A lone tryptophan sits on one helix of the DUF3077 domain-containing protein from Pseudomonas, in a site it shares with leucines, a tyrosine and several polar side chains. That site is the target for a 64-residue minibinder. Every structure here is computed, and so is every verdict on whether binding rises, falls or holds; nothing is measured.

Target sequence: MTAAPTVADVAAEAEFQLMVCKENLEWMAALAGAIHLSHTQDGGRTADALANLAKYLEDTNFGDVEHQIKHFRKTYEENSAPQKATTRNRGAGGAA

Starting binder: PGVEHFARRMLERQGRDTKMVELIIEALEAIRDLYRDDGDGASAADTQAGVELARFQLARNRAQ

Predicted structure:
Amino acid sequence: MTAAPTVADVAAEAEFQLMVCKENLEWMAALAGAIHLSHTQDGGRTADALANLAKYLEDTNFGDVEHQIKHFRKTYEENSAPQKATTRNRGAGGAA
Amino acid sequence: PGVEHFARRMLERQGRDTKMVELIIEALEAIRDLYRDDGDGASAADTQAGVELARFQLARNRAQ
Repeated sequence: MTAAPTVADVAAEAEFQLMVCKENLEWMAALAGAIHLSHTQDGGRTADALANLAKYLEDTNFGDVEHQIKHFRKTYEENSAPQKATTRNRGAGGAA
Repeated sequence: PGVEHFARRMLERQGRDTKMVELIIEALEAIRDLYRDDGDGASAADTQAGVELARFQLARNRAQ
């Protein structure tokens, strides 16, 4: 018998992942503001460094959010005891 | 403060990625210089604290 996660375990994991998302959004907001300031102060000269970091954050961090969404969806599906899934998606047309 | 805090959090999560740390340093130095040119010395000092954290992390990465 494999130990199932407790409600507290799932909540702690979700809180951590939401904190990571919040921090990424704060960084993107700060970078957008600094890019704007670059355009008003030095004609956009320093905007490249700011945009490079923003792009790297996108490439390294945002795909992880999608994986976390799928992870929590799977956790919900595996731990939902009621038989609400008896008519689950037998239609067609992909996972959407 | 704001910028140093965000830098610390990102370095805790992503600091082992040397490319990330290099990009953070470049961005923070640019931001610091923008704040200095704008006359916002408090924000520039806060940003400089973030630069120092990132440079320490870079040195740690290179020592590994």

Each round alters the template, meaning the best design so far, and is compared with it.

After M20R, the predicted affinity for the target is lower. Met20, on the binder's second helix, lies against the target's Tyr56 and Leu57. The variant has no reliable pose, but a charged group probably suits this greasy patch poorly. The starting design remains the template.

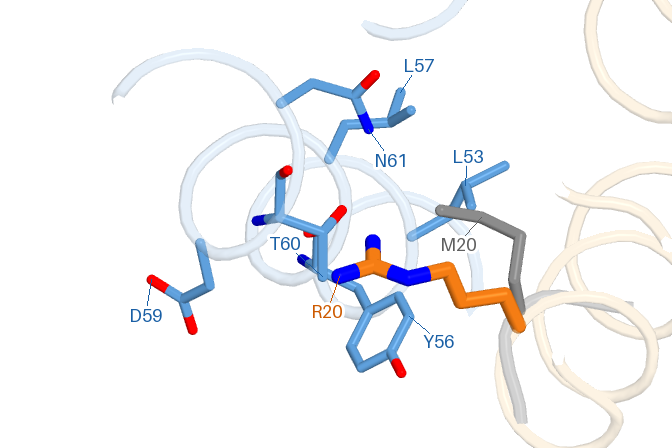
M20R laid onto the earlier design's pose near target Leu53, Tyr56 and Leu57, with the old side chain gray, the new one orange and target residues blue. Dashes in these pictures mark polar contacts in a single prediction; the text counts only contacts that most of the models share.

A quick pass on L23A/I31T predicts that it hurts binding. On the second helix, Leu23 meets target Asn52, Leu53 and Tyr56, while Ile31 meets target Leu50. Both replacements shed hydrophobic surface, a plausible cost, though the new pose is uncertain and neither change can be singled out.

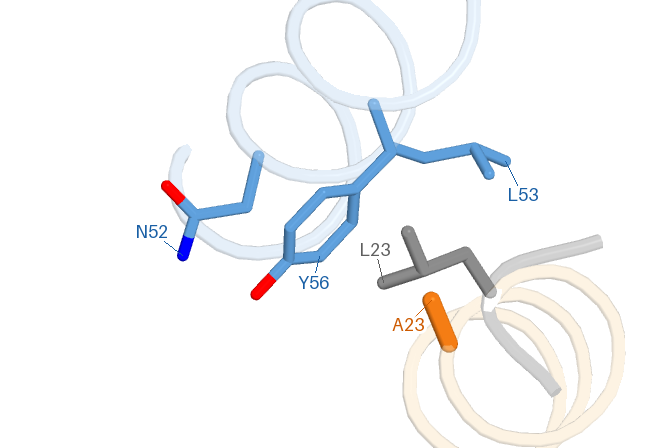
L23A beside target Asn52, Leu53 and Tyr56.

Next comes K19F/A27M, and the predicted call is reduced binding. In the template, the second helix rests Lys19 on target Tyr56 and Ala27 on target Leu53. Bulkier side chains may hold the helices apart, but there is no dependable model to check this against.

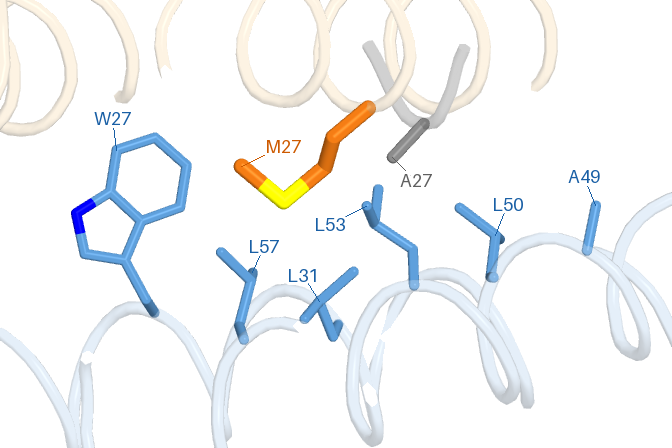
A27M among target Trp27, Ala49, Leu50 and Leu53.

The L34P variant of the binder is predicted to lose affinity. Leu34, farther along the second helix, touches target Leu37 and Ser38. Where the proline lands is unclear, but it lacks a backbone amide hydrogen and likely distorts the helix while also giving up leucine's reach.

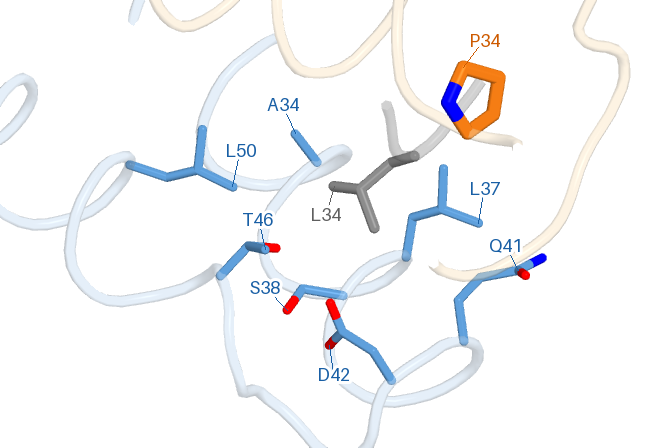
L34P laid onto the earlier design's pose, near target Leu37, Ser38 and Gln41.

After Q14H/E26Q, the computed affinity is lower. Gln14, on the binder's first helix, only grazes target Asn61, and Glu26, on the second, only grazes target Ala49. These faint contacts do not explain the loss, and the variant cannot be placed with confidence.

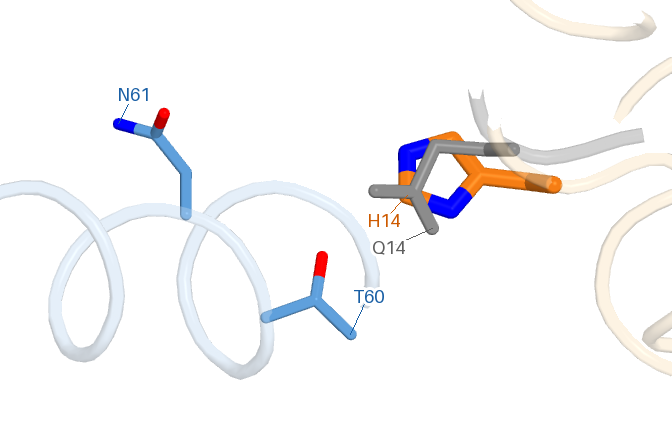
Q14H next to target Thr60 and Asn61.

On a quick pass, F6Y seems to hurt predicted binding. Phe6, on the first helix, leans on target Glu26 and Trp27 and makes a backbone hydrogen bond to that tryptophan. The added hydroxyl may be awkward to accommodate, although the tyrosine's position is unresolved.

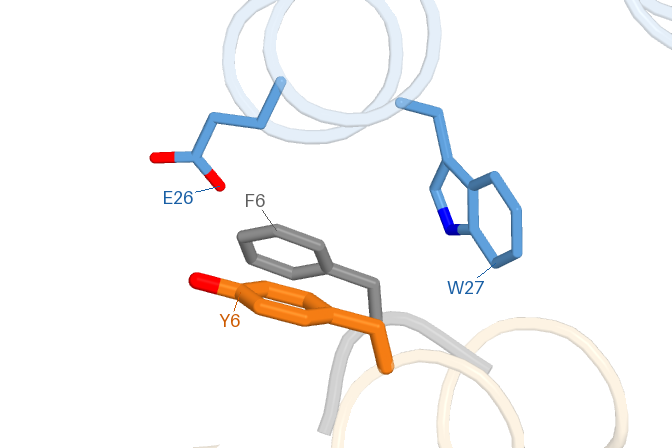
F6Y with target Glu26 and Trp27.

For K19I/I31E, the predicted call is weaker binding. The changes replace the binder's contacts with target Tyr56 and Leu50, respectively, and no trustworthy pose emerges. A carboxylate facing leucine is a natural suspect, but the branched isoleucine at position 19 could contribute too.

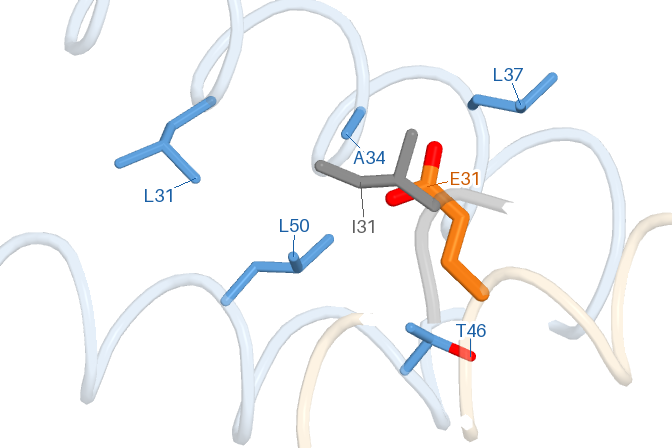
I31E near target Ala34, Leu37, Thr46 and Leu50.

The R9V variant loses affinity in the prediction. From the first helix, Arg9 lies along target Met19 and Glu23 and forms a salt bridge with the glutamate. The new arrangement is uncertain, but valine is short and uncharged, so the missing bridge is a likely cause.

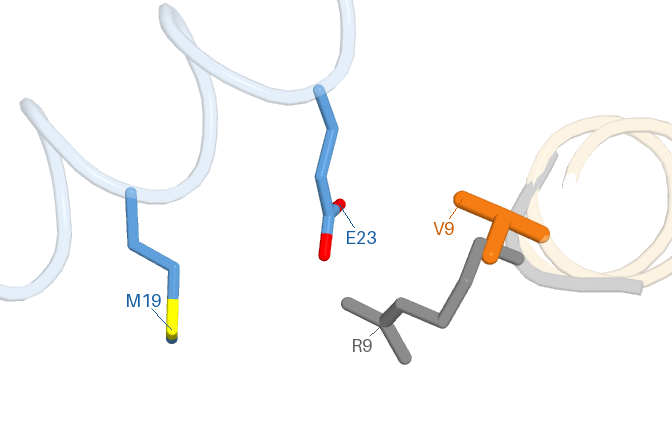
R9V with target Met19 and Glu23.

After R13K/D38S, the expected affinity is lower. Arg13, on the first helix, touches target Val20, pairs with Glu23 and hydrogen-bonds to Asn24 and Asn61. On the second helix, Asp38 hydrogen-bonds to target Gln41. Lysine keeps the charge without arginine's fan of hydrogen-bond donors, and serine may fall short of its partner. With no firm pose, either could matter. The template is still the starting design.

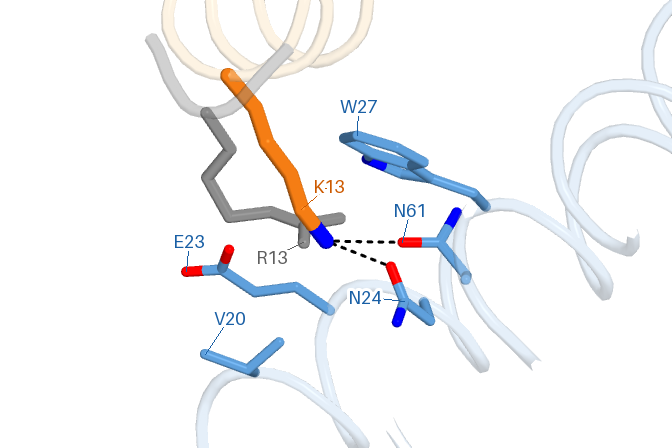
R13K among target Val20, Glu23, Asn24, Trp27 and Asn61.

A quick pass on I24L/D38I predicts that it helps binding greatly. Both positions are on the second helix. Ile24 sits against target Leu53, which the new leucine only brushes, while Ile38 trades the aspartate's hydrogen bond for packing against target Gln41. Elsewhere, binder Phe6 picks up target Ala30, binder Arg13 settles on target Trp27, and binder Gln14 hydrogen-bonds to target Thr60. The binder's Arg9 and Leu28 lose their contacts with target Met19 and Trp27, respectively.

Removing a charge near target Leu37 may let the binder seat better, but the two changes arrive together and neither can claim the gain alone. Both enter the template.

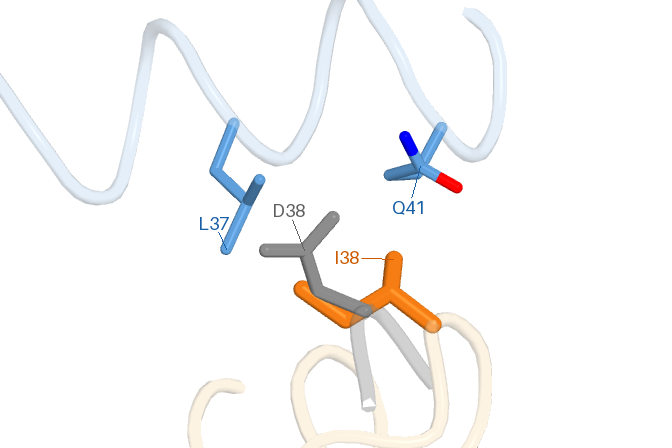
D38I beside target Leu37 and Gln41.

Turning to M20F, the predicted call is reduced binding. In this template Met20 contacts target Tyr56, whereas phenylalanine also reaches Leu53 and Leu57. Binder Met10, however, loses its hold on target Leu57. The rigid ring may displace a neighbour, which, together with the arginine result, suggests that this spot prefers something both nonpolar and flexible. Met20 stays.

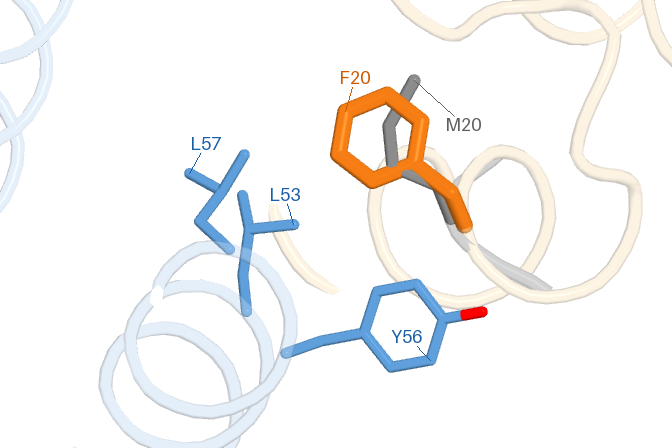
M20F against target Leu53, Tyr56 and Leu57.

The L24M variant suffers a large loss of predicted affinity. Where leucine skims target Leu53, methionine extends to target Trp27. Meanwhile, binder Arg13 leaves that tryptophan and binder Phe6 leaves target Ala30. The longer side chain seems to intrude on the first helix's packing, and the template keeps Leu24.

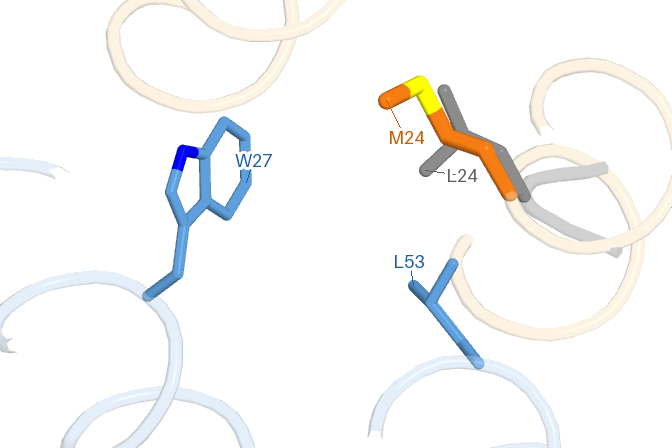
L24M with target Trp27 and Leu53.

After I38M, the modelled affinity is higher. Methionine retains the isoleucine's contact with target Gln41 and adds target Leu37. Its longer, unbranched chain can plausibly cover hydrophobic surface that isoleucine cannot reach. Met38 is carried forward.

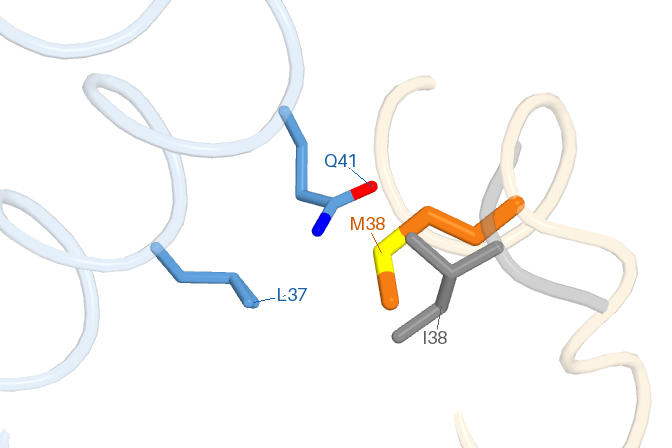
I38M beside target Leu37 and Gln41.

On a quick pass, I31L seems to help predicted binding. The side chain switches partners from target Leu50 to target Ala34. Binder Met20 also regains target Leu57, and binder Ala27 picks up target Ala49. Leucine and isoleucine are the same size and both nonpolar, so the benefit probably comes from shape: moving the branch away from the backbone may let the helix fit more snugly. Leu31 joins the template.

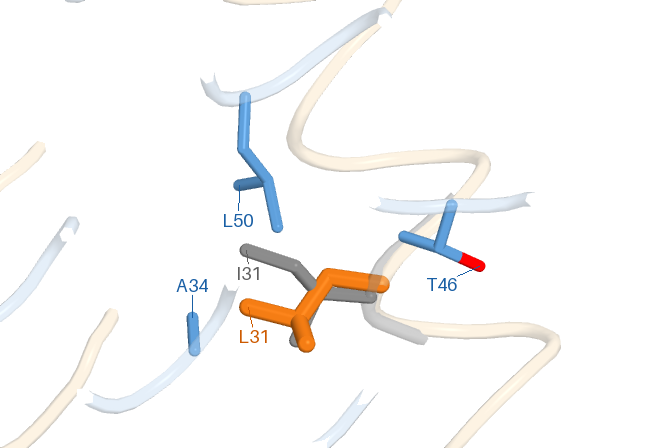
I31L near target Ala34, Thr46 and Leu50.

With L34K, the predicted call is sharply reduced binding. Leu34 by now nestles among target Leu37, Ser38, Gln41 and Asp42. Lysine loses Ser38, keeps the others and adds a hydrogen bond to the backbone of Gln41. That bond apparently does not repay the cost of tucking a charge into leucine's place, even beside an aspartate. The change is dropped.

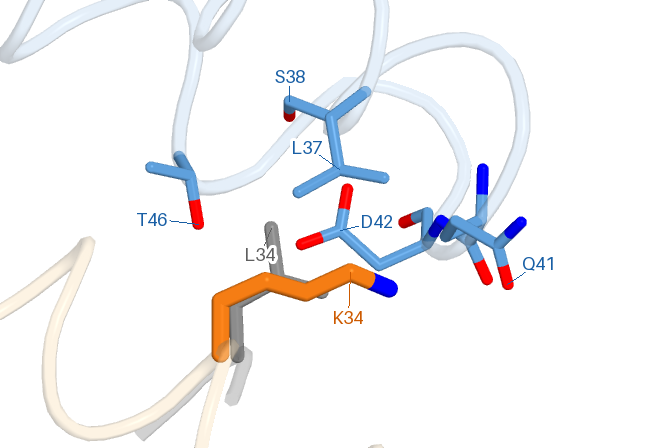
L34K among target Leu37, Ser38, Gln41 and Asp42.

The D17R/L34F variant is predicted to lose a great deal of affinity. Asp17, in the loop between the binder's first two helices, lies against target Tyr56 and hydrogen-bonds to it, while arginine makes only glancing contact with Tyr56 and Thr60. Phe34 exchanges target Ser38 for Thr46. Nearby, binder Leu31 comes off target Ala34, and binder Tyr35 and Met38 both come off target Leu37. The ring may be prying this end of the helix away, though the lost loop bond could matter as well. Neither change is kept.

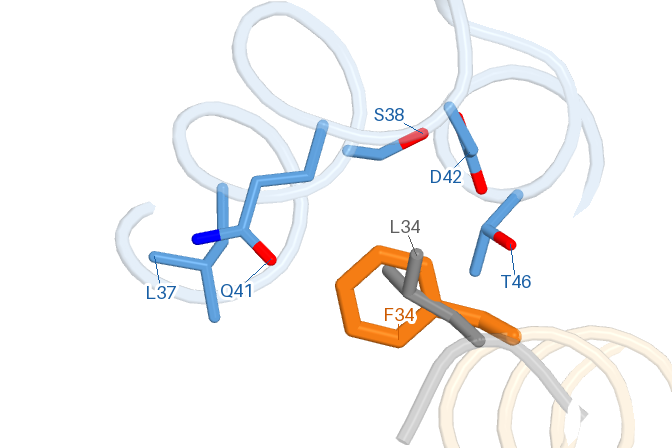
L34F among target Leu37, Ser38, Gln41, Asp42 and Thr46.

The best design overall is the starting binder with I24L/I31L/D38M. It is predicted to bind far better than the start, and its interface is modelled with confidence.

Final binder: PGVEHFARRMLERQGRDTKMVELLIEALEALRDLYRDMGDGASAADTQAGVELARFQLARNRAQ

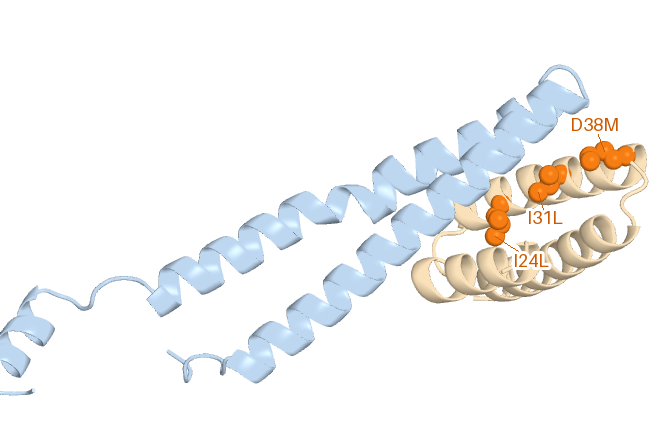
The whole final complex, with the target pale blue, the binder pale orange and the side chains changed by I24L/I31L/D38M as orange spheres.

The predictions favor a binder whose first helix gathers Phe6, Arg9, Met10 and Arg13 around the target's Trp27, with both arginines forming salt bridges to target Glu23. Phenylalanine does better than tyrosine at position 6, and a long positive side chain does better than valine at 9. Around the target's Tyr56, the favored design supplies a hydrogen bond from Asp17 and packing from Lys19, Met20 and Leu23, with flexible methionine preferred to either a charge or a ring at 20.

Along the rest of the second helix, the predictions favor nonpolar side chains of well-matched shape: leucine rather than methionine at 24, leucine at 31 against target Ala34, leucine at 34, and methionine at 38 spanning target Leu37 and Gln41. They argue against proline or lysine at 34. Less certainly, since these changes come in pairs, they also argue against a ring at 34, extra bulk at 27 and polar residues at 31. A larger side chain is best avoided wherever it wins new contacts at the expense of its neighbours.